# A minibinder at the tyrosine edge of an AbiEi antitoxin domain

A tyrosine at the end of a β-strand was the landmark of this binding site, with a helical surface on one side and more strands and loops on the other. The target was a type IV toxin-antitoxin system AbiEi family antitoxin domain-containing protein from Bacillota, possibly a single domain of it, and the binder was a helical miniprotein of 93 residues. All structures and binding effects described here were computed, and only experiments could confirm them.

Target sequence: MKKEWHELGLTEISTVYGRPIRLYNAERTLCDIFRQRSKVDADLLNDSMKRYLARKEKNVPQLLRYAEQLRVSTPIRKYVEILL

Starting binder: QSKAERLERLLYQFEFLAGLYQVLYGPDSQSTFQEFRDKFLELIEELEDSDDEDDVIKKMKKLVIEAAKEVAKAFKGSKKSFKKFMKALIEEQ

Modelled complex:
């Protein structure tokens, strides 16, 4: 179950040497931050979501799909509603 | 506990930090964090060939800590609270 989450939102980019390295996209990363919200300063939650939502590249439908799969829909939706 | 579990946690921590860096700086922000990515890849390759896997894993943990410090520089909120969270997260993992 949790191992299935490992691949969710995982993407690749090339290094300067042409080798790929993996990272989570912004939508998965925000969900991970919210899964740890009891251990995270509210400033990090707010700042991360504000920066994300200000970007042209944002994909709110995907964010919400990941939030449901990672079981953080309620807190994510509340922040999206407040900040949009 | 196991070497495999320790490595999986380090991979997750680094992948999370790379993603967080992207969230804080934006999708075009590879220049400063790129050195950490290159070094981490080199350590993964070294691990495959190393006779002393524990030493390589220790180097990987040290690199994750330094990457977390770099991410903390981008944070606009309470940097002390952010650093405390990241330190606790890394040390607990």
């Amino acid at each position: 179950m949790k191992k299935e989450w490992h691949e969710l939102g995982l993407t690749e980019i090339s290094t300067v040497y042409g080798r790929p390295i993996r990272l989570y996209n912004a939508e998965r990363t925000l969900c991970d931050i919210f899964r740890q919200r009891s251990k995270v300063d509210a400033d990090l939650l707010n700042d991360s979501m504000k920066r994300y939502l200000a970007r042209k590249e944002k994909n709110v439908p995907q964010l919400l799909r990941y939030a449901e799969q990672l079981r953080v829909s309620t807190p994510i939706r509340k922040y999206v509603e407040i900040l949009l | 506990q196991s070497k495999a579990e320790r490595l999986e946690r380090l991979l997750y921590q680094f992948e999370f930090l790379a993603g967080l860096y992207q969230v804080l700086y934006g999708p075009d922000s590879q220049s400063t964090f790129q050195e950490f990515r290159d070094k981490f890849l080199e350590l993964i390759e070294e691990l495959e060939d190393s006779d002393d896997e524990d030493d390589v894993i220790k180097k990987m943990k040290k690199l994750v800590i330094e990457a977390a410090k770099e991410v903390a520089k981008a944070f606009k909120g309470s940097k002390k609270s952010f650093k405390k969270f990241m330190k606790a997260l890394i040390e607990e993992q």

The landmark was the target's Y24. In the starting model, binder helix 1 laid Y12 and E15 against it and continued across the target's T29, I33 and S48 toward R51 and R55. Helix 2 met the target's T15 and I21, while helix 4 and the loop before it covered Q36, V40, D41 and L44. Each trial made one mutation in the working design, the best sequence found up to that point.

## The acidic rim and the first turns of helix 1

Trial 1, S78K in the loop before helix 4, left predicted affinity about the same. The serine had no steady contact, whereas the lysine lay against the target's D41 and D43 and formed a salt bridge with D43. Elsewhere, binder Q22 gained a backbone hydrogen bond to target R55, and binder A74 lost one to target R51. Exposed salt bridges compete with water, which may explain why a well-matched charge added nothing. The mutation was not kept.

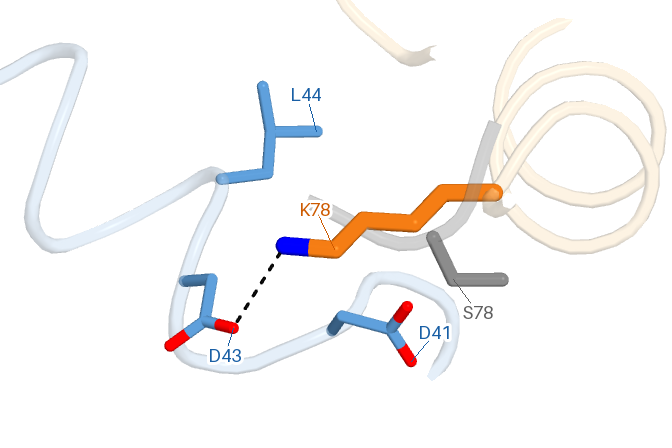
S78K near target D41, D43 and L44, with the old binder laid onto the new pose, the old side chain gray, the new one orange and target residues blue. Here and below, any dashes link polar atoms that lie close in one sampled model; the text counts only contacts that most of the models share.

In trial 2, L11E in helix 1 increased predicted affinity and became part of the working design. Neither side chain touched the target steadily. New packing appeared elsewhere, with binder Y12, Q30 and Q34 meeting target D32, L23 and I21, respectively. Glutamate suits an exposed helical position better than leucine and may have helped the binder settle, but no direct contact explained the gain.

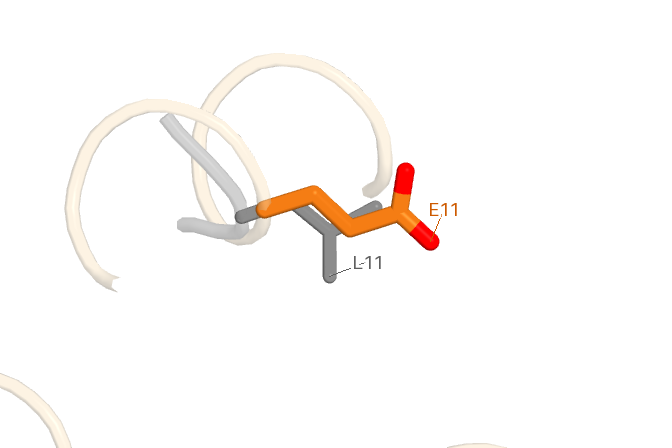
L11E, with no target residue close enough to be drawn.

## Helix 1 between the strand and the helical face

Predicted affinity decreased in trial 3 with Q22F. The glutamine had packed against target L23; the phenylalanine kept that contact, reached target I13 and made a backbone hydrogen bond to target R55. However, binder P27 lost touch with target E57, and binder Q30 with target L23. The large ring may have won its own contacts by displacing its neighbors, and the glutamine stayed.

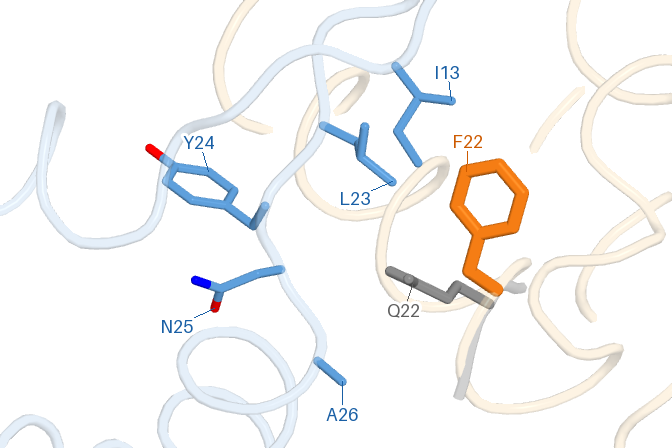
Q22F beside target I13, L23, Y24, N25 and A26.

Y25E, in trial 4, made no appreciable difference to predicted affinity and was set aside. The tyrosine, late in helix 1, had only grazed the target's R51 and R55, and the glutamate only grazed R55, forming no salt bridge. Binder Y12 and Q34 also lost their packing on target D32 and I21. The position seemed too peripheral for a complementary charge to matter.

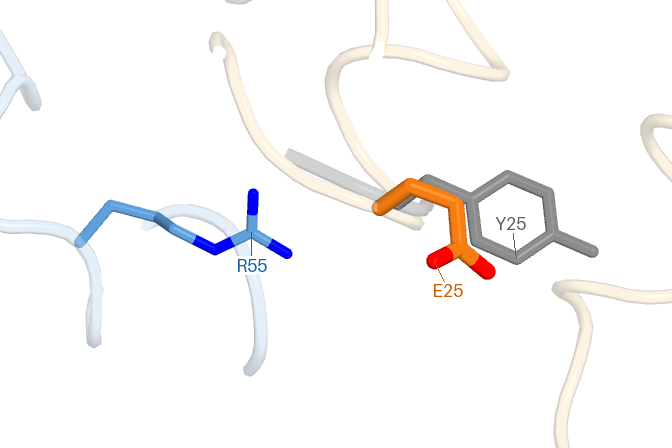
Y25E near target R55.

Trial 5 tested Q22P, and predicted affinity decreased. Proline made a backbone hydrogen bond to target R55 but gave up the glutamine's packing on target L23. Binder L24, P27 and Q30 also lost packing on target R51, E57 and I13, respectively. Because proline lacks the amide hydrogen that a helix normally uses, it probably distorted this stretch. The working design kept Q22.

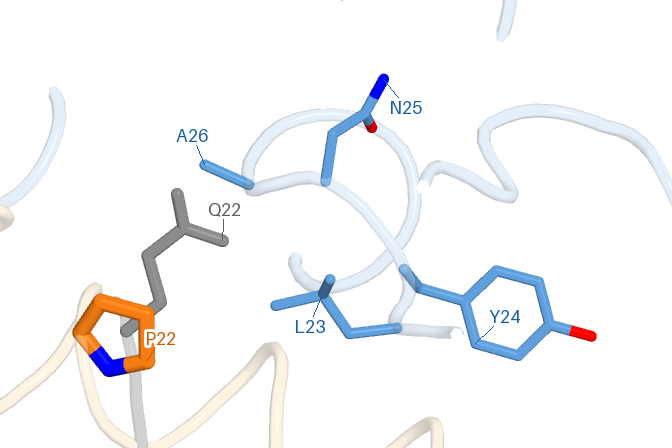
Q22P beside target L23, Y24, N25 and A26.

With G19S in trial 6, predicted affinity decreased sharply, and the mutation was rejected. The glycine in helix 1 had made only glancing contact with the target's L23, Y24 and T29, yet the serine variant could not be placed on the target with confidence. A glycine with few contacts can mark a spot where two surfaces approach too closely for a side chain, and that was the likely situation here.

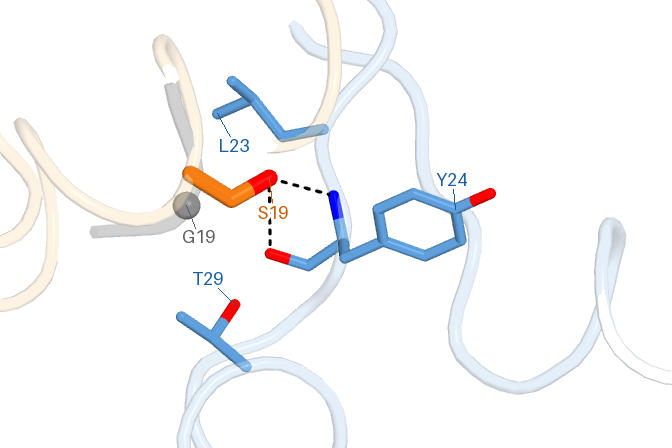
G19S facing target L23, Y24 and T29.

Trial 7 introduced V23H, with predicted affinity essentially unchanged. The valine had packed against the target's A26, T29 and S48 and made a backbone hydrogen bond to R55; the histidine packed against R51 instead. Binder E15 gained a hydrogen bond to target H6, while binder F16, P27 and A74 lost interactions with target I33, E57 and R51. The interface apparently traded one arrangement for a comparable one, and valine was retained.

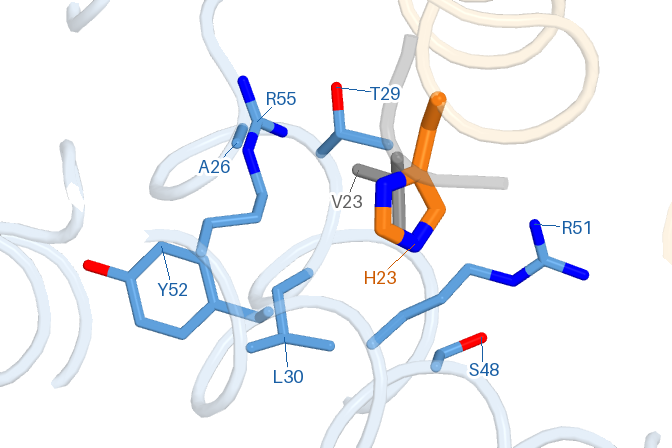
V23H among target A26, T29, S48, R51 and R55.

G19E, in trial 8, caused a large decrease in predicted affinity and was discarded. The glycine's light contact with target L23, Y24 and T29 again gave way to a complex with no reliable pose. Since a small neutral side chain and a longer charged one had both failed, lack of space was a simpler explanation than charge.

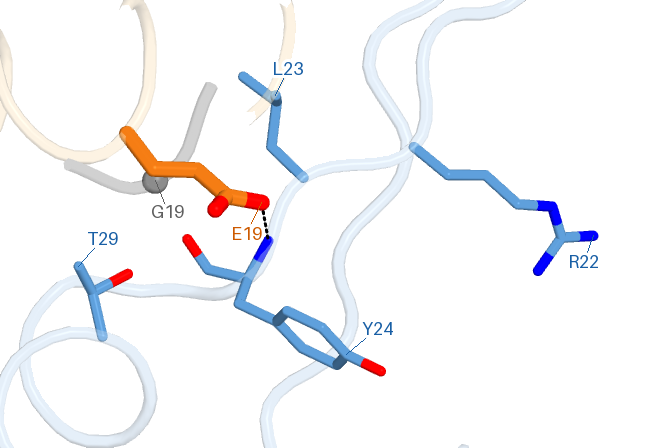
G19E facing target R22, L23, Y24 and T29.

## Around the target's tyrosine

Predicted affinity increased in trial 9 with E15Y, which was carried forward. The glutamate in helix 1 had packed against the target's L10, R22 and Y24, with a hydrogen bond between its backbone and that of Y24. Tyrosine preserved all of this and added target L23, although binder Q30 and Q34 lost their packing on target L23 and I21. An aromatic ring probably covered this largely nonpolar strand surface better than a carboxylate, which is costly to remove from water.

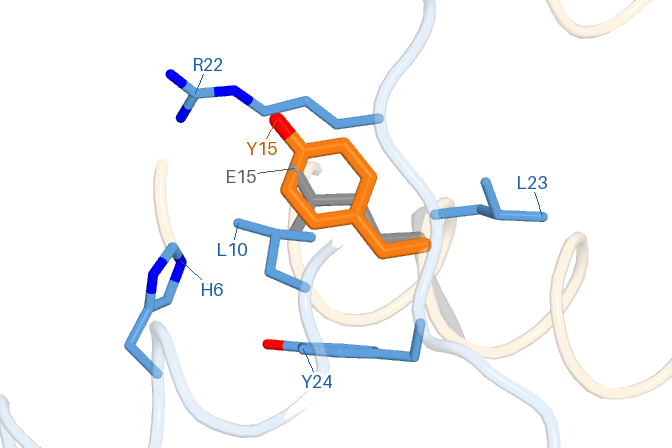
E15Y against target L10, R22, L23 and Y24, with H6 also shown.

Trial 10, E8M near the start of helix 1, held predicted affinity level and was not adopted. Methionine packed against target H6 just as glutamate had. Binder Q93 picked up target M1, binder L24 lost its packing on target R51, and binder K76 moved away from the like charge of that arginine. A more hydrophobic partner seemed to offer H6 no advantage.

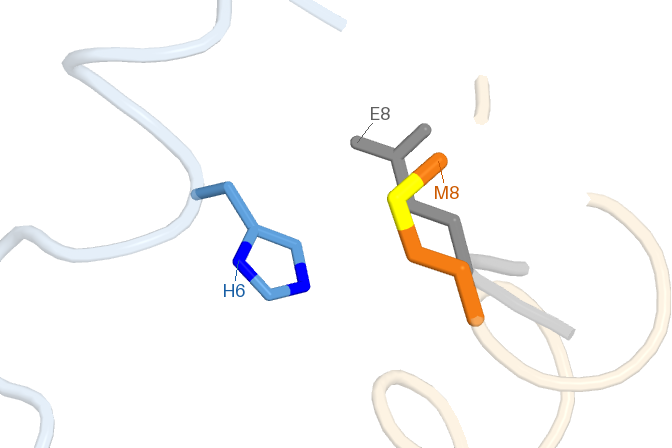
E8M beside target H6.

L20M in trial 11 also produced no clear shift in predicted affinity. The leucine in helix 1 had barely reached the target's T29, I33 and S48, whereas the flexible methionine packed against T29 and I33. Binder S81 gained a hydrogen bond to the backbone of target D41. The cost of ordering a flexible side chain may have offset the closer fit, and leucine remained.

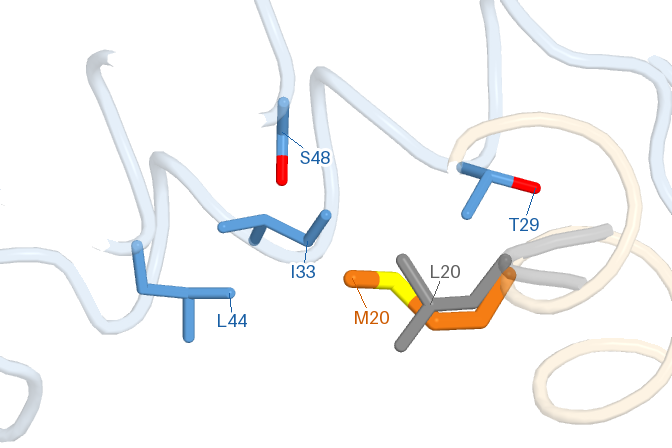
L20M facing target T29, I33, L44 and S48.

## Helix 2 and the target's hairpin

In trial 12, R37S increased predicted affinity and joined the working design. The arginine in helix 2 had packed against the target's I13 and I21, and the serine touched only I21. Nearby, however, binder S31 gained contact with target Y17, and binder Q34 with target Y17 and G18. Removing a long, positive side chain may have let the helix settle against this loop, which carried a positive residue of its own, target R19.

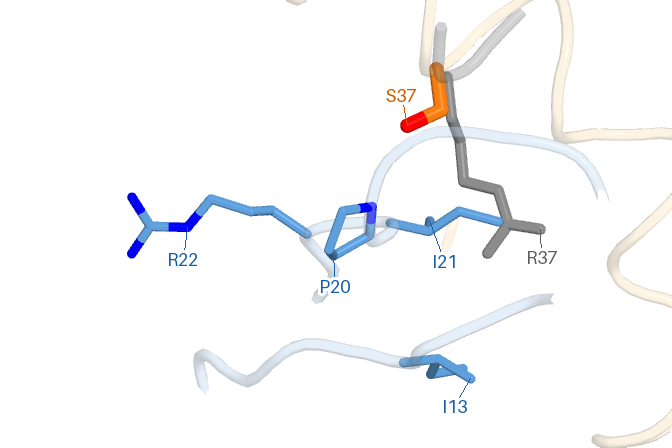
R37S near target I13, P20, I21 and R22.

## The face of helix 1

Trial 13 made F16L, and predicted affinity stayed roughly where it was. The phenylalanine had packed against the target's T29, D32 and I33; leucine kept the first two and exchanged I33 for Y24. Binder F75 gained contact with target D47, while binder F82 lost target L44. Either hydrophobic side chain appeared adequate, and the working design kept phenylalanine.

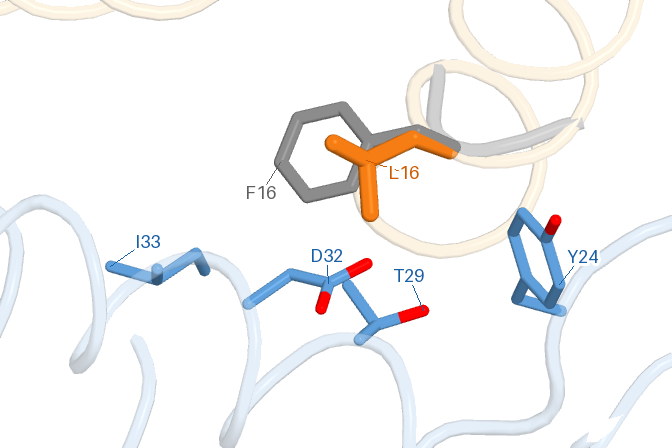
F16L among target Y24, T29, D32 and I33.

Predicted affinity was similarly unmoved by E8G in trial 14. Removing the side chain reduced the packing on target H6 to a slight touch, and binder Y15 gained a hydrogen bond to target R22. Together with the methionine variant, this suggested that the side chain at position 8 contributed little. The glycine was not carried forward.

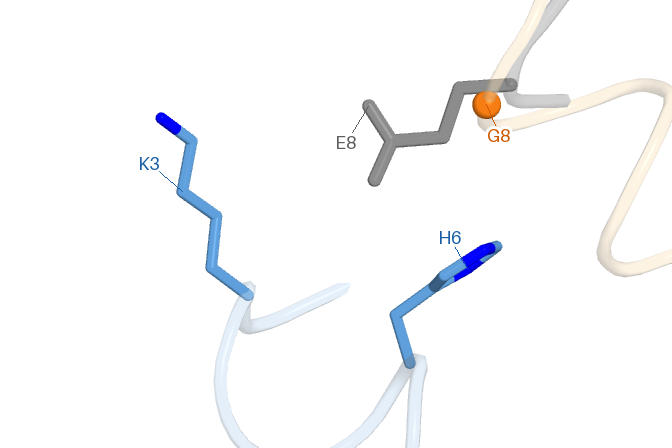
E8G near target K3 and H6.

Q22V, in trial 15, neither increased nor decreased predicted affinity appreciably, so glutamine stayed. Valine maintained the packing on target L23 but lacked the backbone hydrogen bond to target R55 that the glutamine made in this working design. Set beside phenylalanine and proline, it suggested that the position needed a modest side chain that could touch L23 without crowding or kinking the helix.

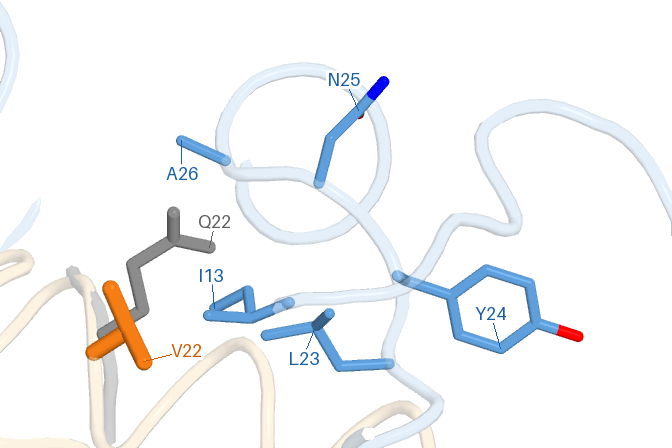
Q22V beside target I13, L23, Y24, N25 and A26.

## Helix 4 and its flanking loops

Trial 16 placed Q93I at the binder's C-terminus, with no real change in predicted affinity. The glutamine had no steady partner, while isoleucine packed against target M1. Binder L89 gained contact with target Q36, and binder F82 lost target L44. Contact between two chain ends, which are often mobile, was probably worth little, and the mutation was dropped.

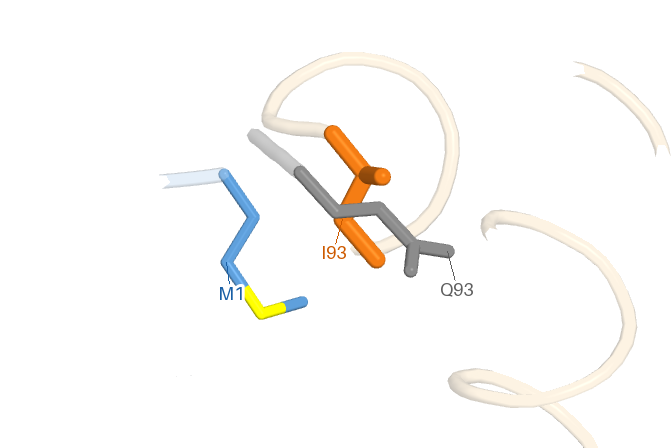
Q93I beside target M1.

For F75Y in trial 17, predicted affinity remained comparable. The loop phenylalanine had packed against the target's D43 and L44; tyrosine kept L44 and formed a hydrogen bond to D41. Binder S81 lost its own hydrogen bond to that aspartate, and binder E11 gained contact with target H6. D41 had in effect swapped partners, which may explain the even result. Phenylalanine was kept.

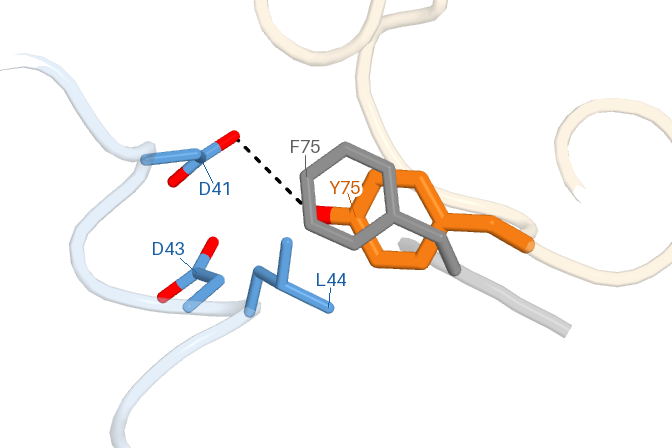
F75Y near target D41, D43 and L44.

E92T, in trial 18, left predicted affinity about the same and was not retained. The glutamate at the end of helix 4 had no steady target contact, and threonine formed a hydrogen bond to target Q36. At this exposed edge, the bond probably did little more than replace one with water.

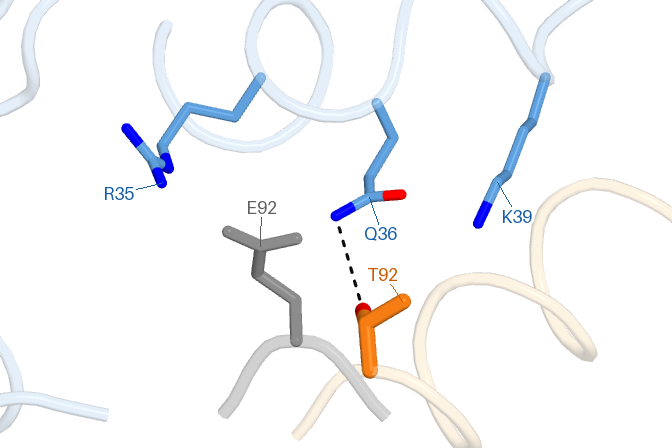
E92T near target R35, Q36 and K39.

## The interface as a whole

The best design carried L11E, E15Y and R37S. Its predicted affinity was far higher than that of the starting binder, and its interface was modelled with confidence.

Final binder: QSKAERLERLEYQFYFLAGLYQVLYGPDSQSTFQEFSDKFLELIEELEDSDDEDDVIKKMKKLVIEAAKEVAKAFKGSKKSFKKFMKALIEEQ

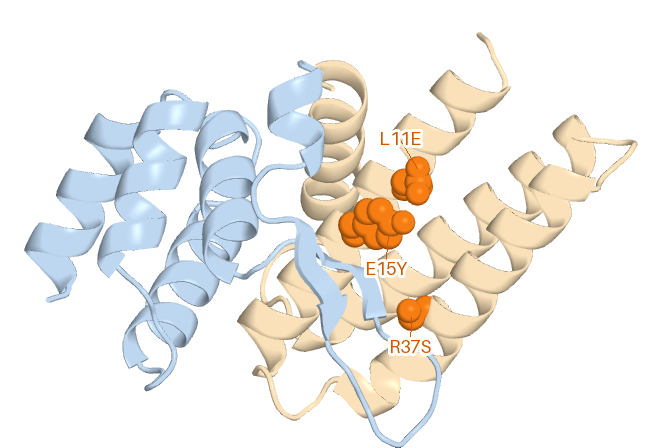
The whole final complex, with the target pale blue, the binder pale orange and the side chains that differ from the start as orange spheres.

The predictions favored a binder whose helix 1 lay close against the target's Y24 strand. That meant glycine at position 19, where both replacements were severely penalized, and tyrosine at 15 to cover target L10, R22, L23 and Y24. Binder Y12 packed on Y24 and hydrogen-bonded to target D32, while phenylalanine or leucine at 16 covered target T29. Position 22 accepted glutamine or valine against target L23, and position 11 did better with glutamate than leucine.

On helix 2, the models favored serine over arginine at 37, beside target I21. Binder S31 and Q34 met the target's Y17 loop, and binder D38, L41 and E45 engaged target R19, with E45 forming a salt bridge. On the opposite flank, binder F75, F82 and F85 gathered around target L44. These supporting contacts were seen in the model, though most were never tested by mutation.

The changes to avoid, by these predictions, were adding a side chain at 19 and placing a bulky ring or proline at 22. Extra salt bridges, hydrogen bonds and hydrophobic contacts at the rim brought no clear benefit. What the predictions favored was a close, uncrowded fit along the target's strands, with an aromatic ring over their nonpolar surface.